Client: How does a binder cover a surface where greasy aromatic rings lie among charged side chains, burying the rings without stranding the charges? My target is DNA topoisomerase IV from unclassified Flavobacteriaceae, possibly just one domain.

Target sequence: MRLFFRFVLVFILFTACYTTERNCKPFQTGSYSFYTVVDGDTLSSRFVRNDSIEIDYFFATPDTANIRWVSDCECIVTKRNPLTFQEAKAVQMKILSTFEDGYIFEYNLVGDRSNVQRGRVKREME

My starting 88-residue minibinder: EEEEIIKAIKILIRLLKKLLKNKDDDDDDEIKLNVIFIAMKASPPLRRLARDKDERKYDNDDDDDDLGELIQEALVLIRQLRRRYFLR

Predicted starting complex, target first:
């Protein structure tokens, strides 16, 4: 019984080590950018987030969403002023991997995990 | 200002057209990593720009059809992309 309990404790410690690499709380707020490259041209945008809102900046046009964190790494994003039925649908976002300079995330419409997409953002220094 | 926005929309349209042509390659996540995210983030500001232009079009004789046409083309392509990746 004692040896079995010790082996269980060791396995738990190994799994804990793998999960500590994803510290999401520092990435719940701040300024971020993302980009892609098309035939040598760069298309980029940025956003800022605090505990409750995110403001996206694309084409010099701000767009505000409400943010609700349901766990350290997961939030629900709802547009504040949607212009279409599709924009009004809530989006679930999960941070998958964190790095010193940003994170990789996945997102899907709430209730629809059959269509999950990914992205990567870089943290901006203020 | 407007010239930088037009340039960015043209780049977006090229990106969207390339992505829609390559619909059979779902294994290439790294090339598409931010493309869909960018398209989804671009849609609301494009709709706002289109709405503002329509309001001004009634009061102005300005001949700025190029921006309006580019916005509408981009929005059509984003709708097609959304249907493919979000089951709409």

Consultant: Every structure and outcome I describe is a model's prediction, plausible but never measured. Edits are always to the binder, and each step builds on the running best.

Client: Would I regret ordering R14M+K18Y+F37H+L87K?

Consultant: Probably; predicted binding gets far worse, with no reliable pose. The edits remove helix 1's salt bridges to target D39 and D41 and put a polar ring against target F34, F105 and Y107. Either could hurt.

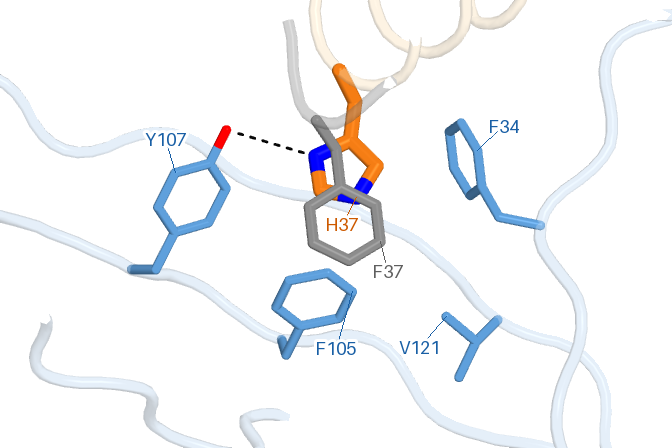
F37H beside target F34, F105 and Y107, with the old side chain gray, the new one orange and target residues blue. Here and below, any dashes link polar atoms that lie close in one sampled model; only those that persist from model to model count as bonds in the text.

Client: After L12E+I36L+R47K+Y85H, does it bind more or less avidly?

Consultant: Far less avidly, the model suggests, and it cannot place the binder confidently. Binder L12 lies against target L43 and F59, where burying a carboxylate is probably costly, though the other edits may contribute.

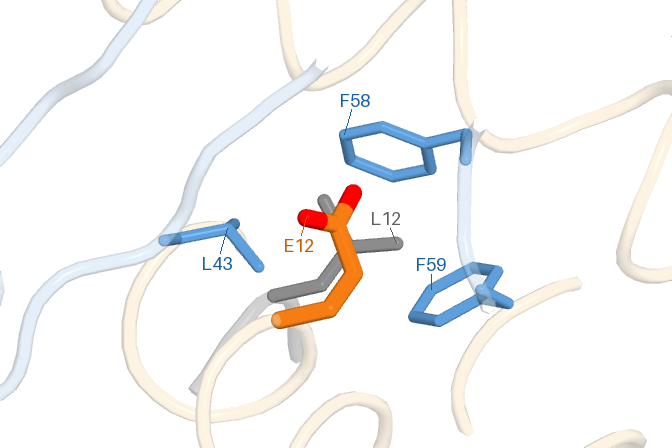
L12E with target L43, F58 and F59.

Client: What is the net effect of N34W+R47L?

Consultant: A large predicted loss. The tryptophan lies on target F34, Y35 and R120 but gives up asparagine's hydrogen bond to the Y35 backbone. The leucine cannot keep the salt bridge to target E87. Both trade polar pairing for greasy contact.

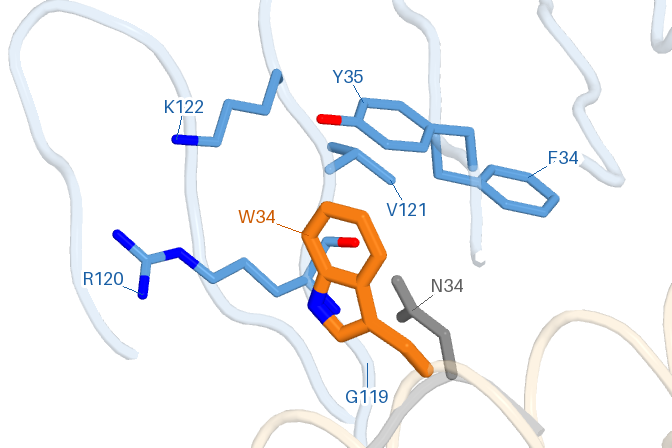
N34W with target F34, Y35 and R120.

Client: Is L33Y+R47N better, worse or the same?

Consultant: Better, by prediction, so it becomes the running best. Binder N47 hydrogen-bonds to target E87, replacing the salt bridge, while binder Y33 keeps the contact with target R118. Binder Y85 also gains a backbone hydrogen bond to target Q117. Neither edit can claim the gain alone.

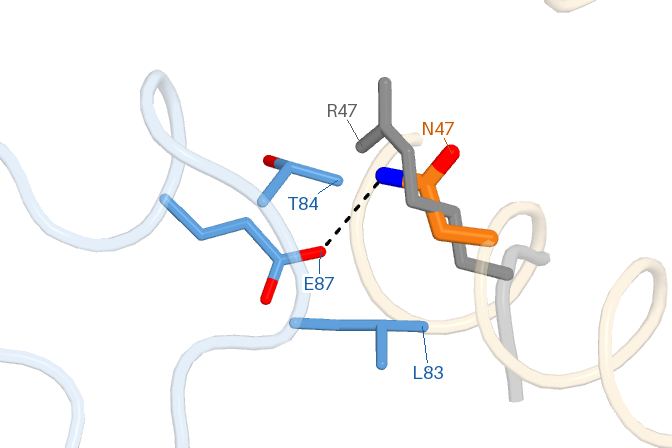
R47N with target L83, T84 and E87.

Client: Does R82V+Y85L bind less or more avidly than the running best?

Consultant: Much less avidly, in the model. Valine loses arginine's contact with target Q86, and the leucine only grazes target Q117, without the backbone hydrogen bond. Shorter side chains seem to loosen helix 3's hold.

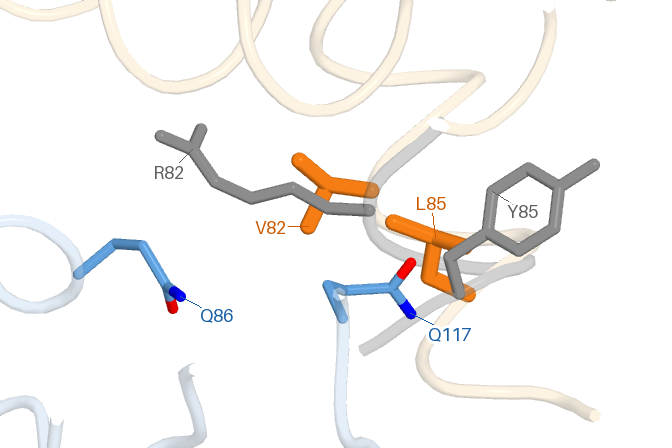
Y85L+R82V with target Q86 and Q117.

Client: Is A8W+N34T+R51S+R82L an order I'd regret?

Consultant: Probably; predicted binding gets worse. The tryptophan extends beyond target F59 to L43 and F58, and the threonine shifts from target F34 to Y35 and T36. But binder positions 51 and 82 let go of target L83 and Q86, which may outweigh the added burial.

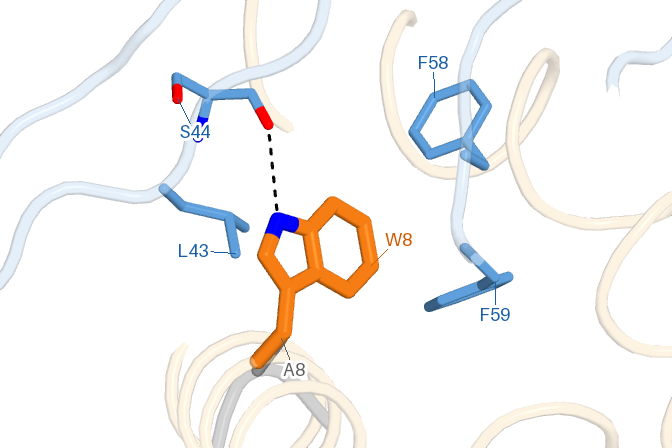
A8W with target L43, S44, F58 and F59.

Client: With N34S+I38F+P44G+R82K, is binding more or less avid?

Consultant: Far less avid, it is predicted. The phenylalanine reaches the same target residues as isoleucine, including F34, L43 and F58, so it may only add crowding. Glycine replaces proline's packing on target D63 and E87 with a backbone hydrogen bond to E87, and the lysine hardly reaches target Q86.

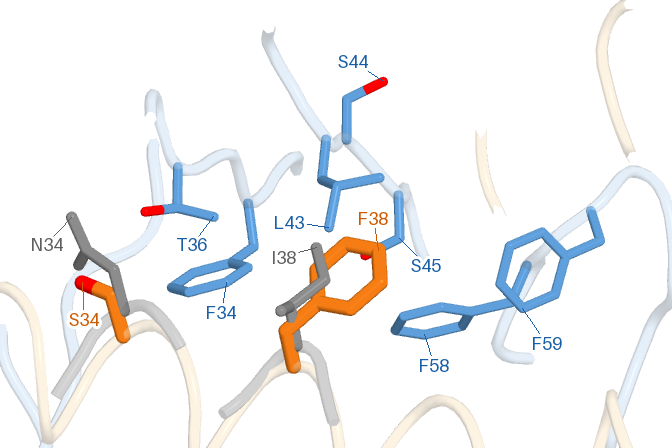
I38F+N34S with target F34, T36, L43 and F58.

Client: What does Y33F+I36A do on balance?

Consultant: It gives a net loss in modelled binding. The phenylalanine spreads from target R118 to I104, G119 and R120, and the alanine gains a backbone hydrogen bond to target Y107. Binder F86 leaves Y107, but the contacts don't clearly explain the loss.

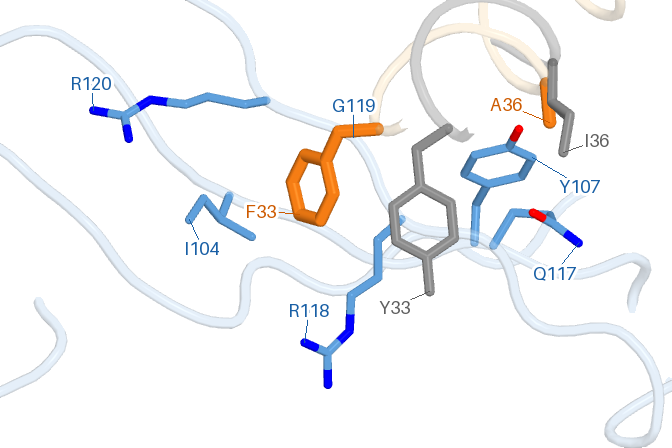
Y33F+I36A with target I104, Y107, Q117 and R118.

Client: How does N34S+I38A+S43Q+R88N compare: better, worse or the same?

Consultant: Better in the predictions, and this is now the running best. Binder S34 hydrogen-bonds to target T36, while binder Q43 and N88 both hydrogen-bond to target Q86. Alanine keeps only target F34 of isoleucine's partners. The same serine fares badly alongside I38F, so perhaps a small residue at 38 lets helix 2 settle, though other edits differ too.

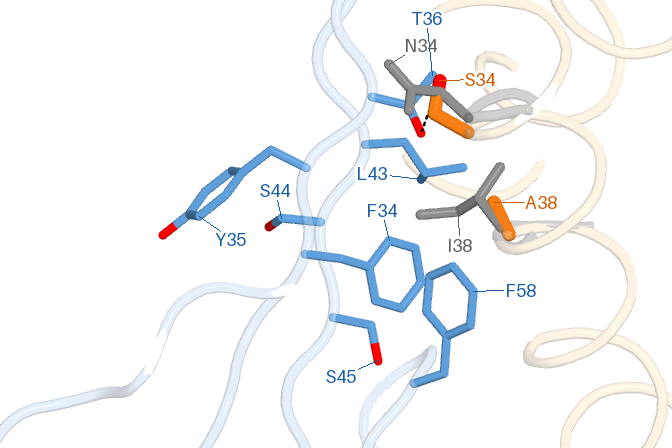
I38A+N34S with target F34, T36, L43 and F58.

Client: Does the A42E+N88I variant bind less or more avidly?

Consultant: Far less avidly, as computed. Binder A42 sits against target F58 and F59, a poor place for charge. With glutamate there, it and binder I9 and L12 all lose F59. The isoleucine also drops the hydrogen bond to target Q86.

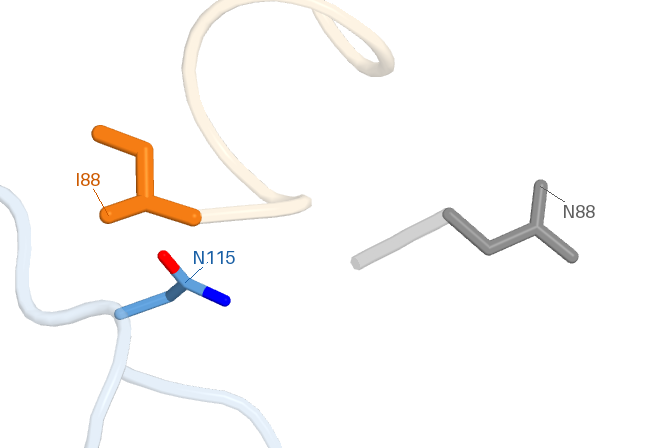
N88I near target N115, with the old binder laid onto the new pose.

Client: Would I be sorry to order R79S+F86L?

Consultant: Not really; predicted binding is about unchanged, so the running best stays. Binder R79 only brushes target Q86, and the leucine swaps target Y107, L109 and Q117 for N115. The tail's aromatic packing looks dispensable.

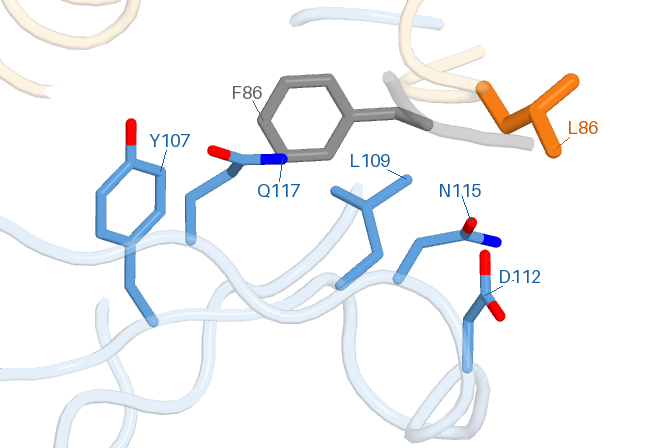
F86L with target Y107, L109, N115 and Q117.

Client: After S34G+F37M+L46E+N47D, is binding more or less avid?

Consultant: Far less, by prediction, with no trustworthy pose. The serine hydroxyl at target T36 and the ring at the target's aromatic cluster both go, while acids replace the partners of target F59 and E87. Any of these could be responsible.

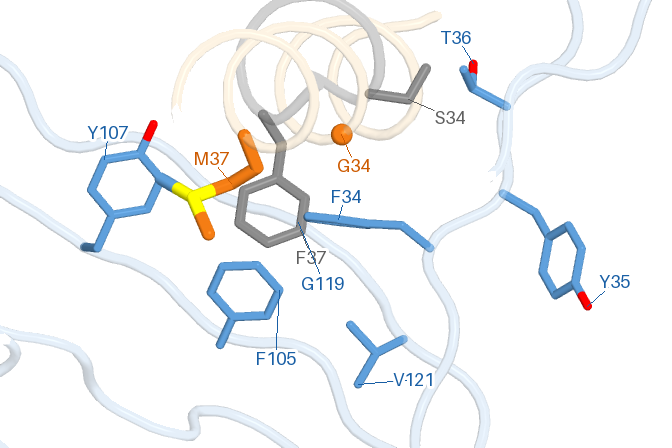
F37M+S34G with target F34, T36, F105 and Y107.

Client: What is the net effect of R14H+R48K?

Consultant: Essentially none is predicted. Histidine exchanges a salt bridge with target D41 for a hydrogen bond to target D39. Lysine keeps the packing on target T61 and L83 but loses the bridges to D63 and E87. These ion pairs may add little because water competes for them.

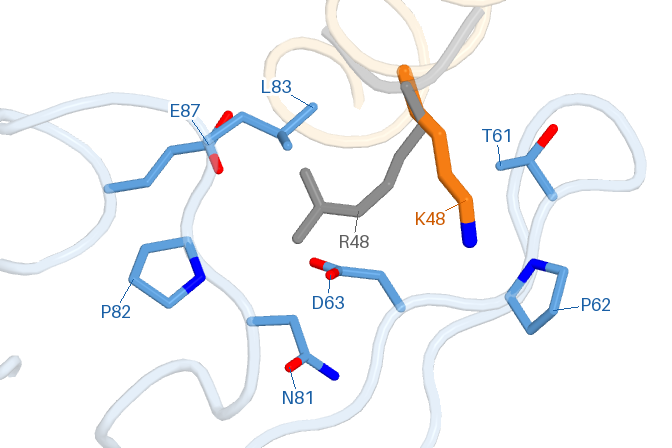
R48K with target T61, D63, L83 and E87.

Client: Is E1A+R48H better, worse or the same?

Consultant: About the same, in the model. Binder position 1 has no lasting target contact either way, and histidine retains only target L83. Again the arginine's salt bridges appear optional.

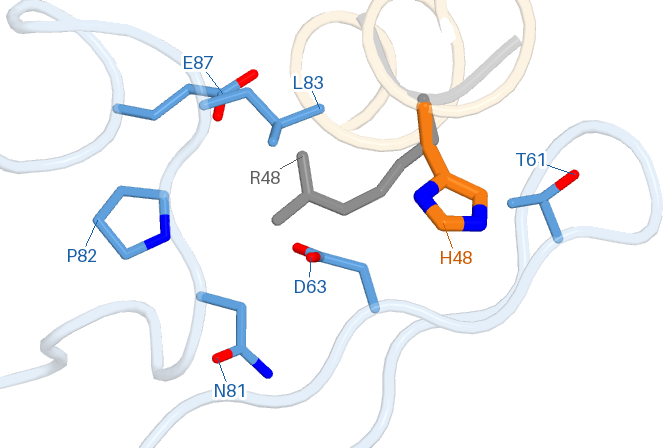
R48H with target D63, L83 and E87.

Client: Does F37R+L49V bind less or more avidly?

Consultant: Far less avidly, the prediction says, and no convincing pose emerges. Binder L49 scarcely meets the target, so I suspect the charge introduced among target F34, F105 and Y107. Every replacement of binder F37 so far loses the pose, though none comes alone.

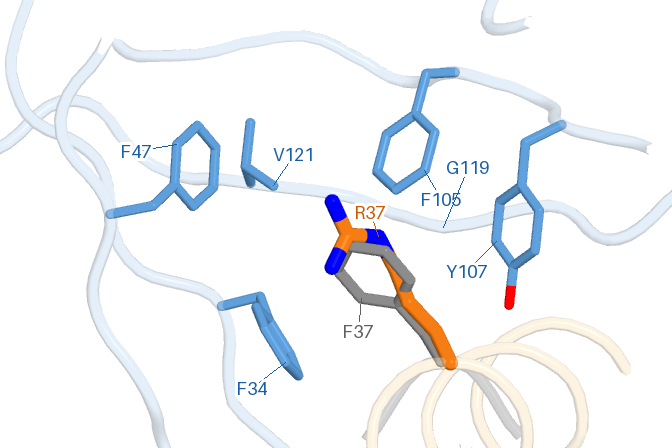
F37R with target F34, F105 and Y107.

Client: Is A8N+N88Y something I'd regret?

Consultant: Not really; modelled binding barely moves. Binder N8 keeps target F59 and adds L43, while the tyrosine trades the hydrogen bond to target Q86 for packing on L109. That bond looks replaceable, which points toward A42E in the earlier A42E+N88I loss.

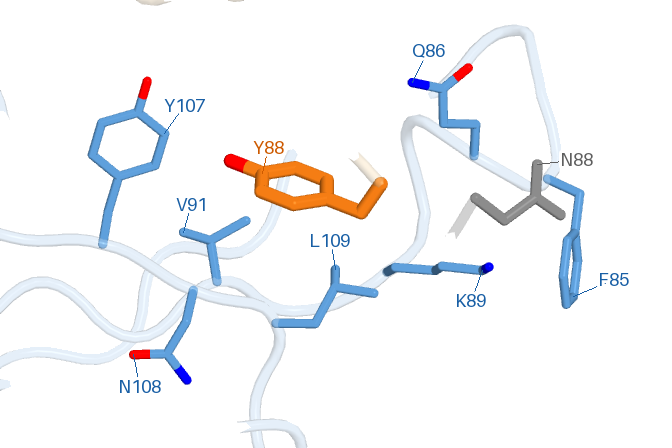
N88Y with target Q86, K89, Y107 and L109.

Client: After I5V+I9V+A42I+R82L, does it bind more or less avidly?

Consultant: Much less avidly, the model indicates. Both valines still touch target F59, and the isoleucine touches F58 and F59, but binder L12 and L15 lose target F59 and L43 respectively. Bulk at 42 may wedge helix 1 away. Binder position 82 also loses target Q86.

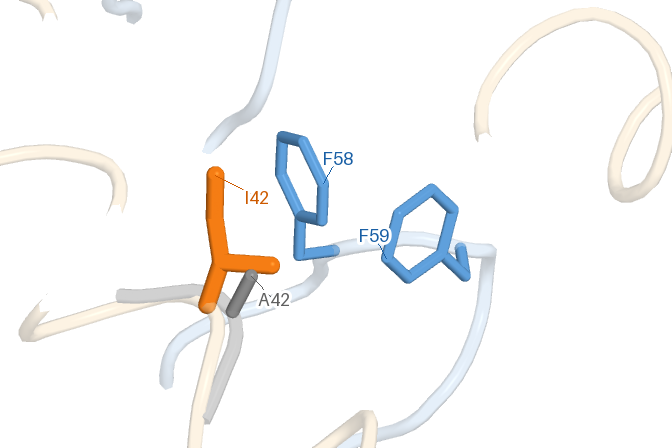
A42I with target F58 and F59.

Client: Where does L46W+R82Q leave binding overall?

Consultant: At a large predicted loss, without a dependable pose. Binder L46 shares target F59 with several neighbours, so tryptophan may not fit. Glutamine also replaces the arginine that lies on target Q86.

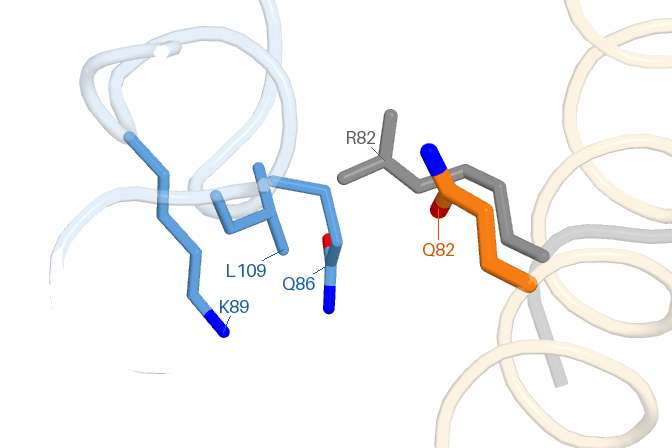
R82Q with target Q86, K89 and L109.

Client: Is K41H+N47Y better, worse or the same?

Consultant: Worse, as predicted. Histidine still touches target F34 and F58 but loses lysine's salt bridges to E54 and D56. Tyrosine moves to target T84, abandoning the hydrogen bond to E87. Either missing polar link could explain it.

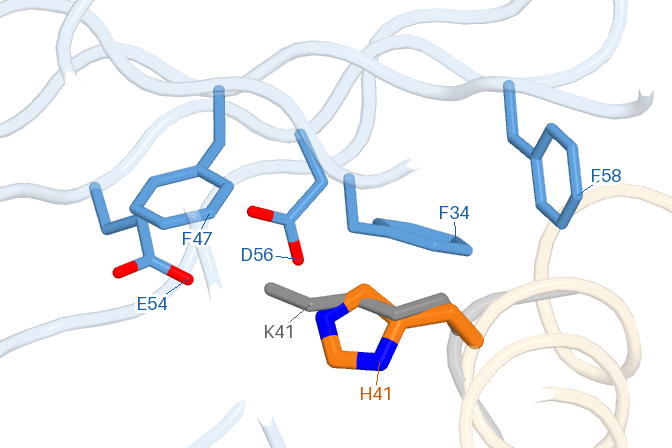
K41H with target F34, E54, D56 and F58.

Client: Which design is best overall, and what does this target want?

Consultant: The start plus L33Y+N34S+I38A+S43Q+R47N+R88N, which is predicted to bind far better than the start, with a confidently modelled interface.

Its sequence: EEEEIIKAIKILIRLLKKLLKNKDDDDDDEIKYSVIFAAMKAQPPLNRLARDKDERKYDNDDDDDDLGELIQEALVLIRQLRRRYFLN

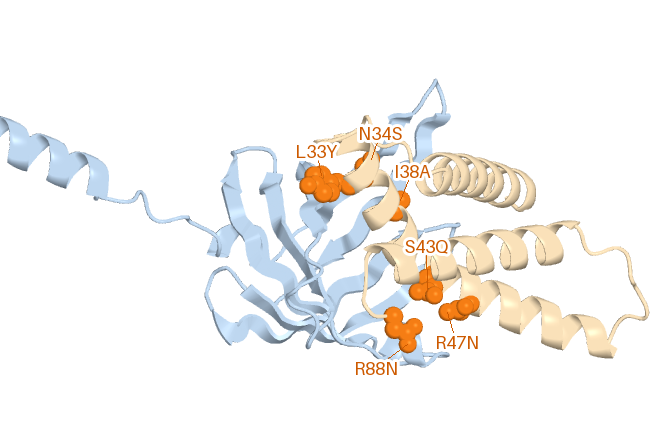
The final complex, target pale blue and binder pale orange, with side chains that differ from the start as orange spheres.

Consultant: The predictions favor two hydrophobic anchors: binder F37 among target F34, F105 and Y107, and binder I5, I9, L12, A42 and L46 around target F59. They favor small residues at binder 34 and 38, with serine's hydroxyl meeting target T36.

Around these, they favor binder K41 pairing with target E54 and D56, binder N47 hydrogen-bonding to target E87, binder Q43 and R82 reaching target Q86, and binder Y33 on target R118. Every step replacing R82 fares worse, but all these preferences are inferred from combined edits.

Binder positions 14, 48, 86 and 88 tolerate some change. The predictions argue against charge in either hydrophobic anchor, extra bulk at binder 38, 42 or 46, and giving up the polar links to target E54, D56 and E87 for greasy contact.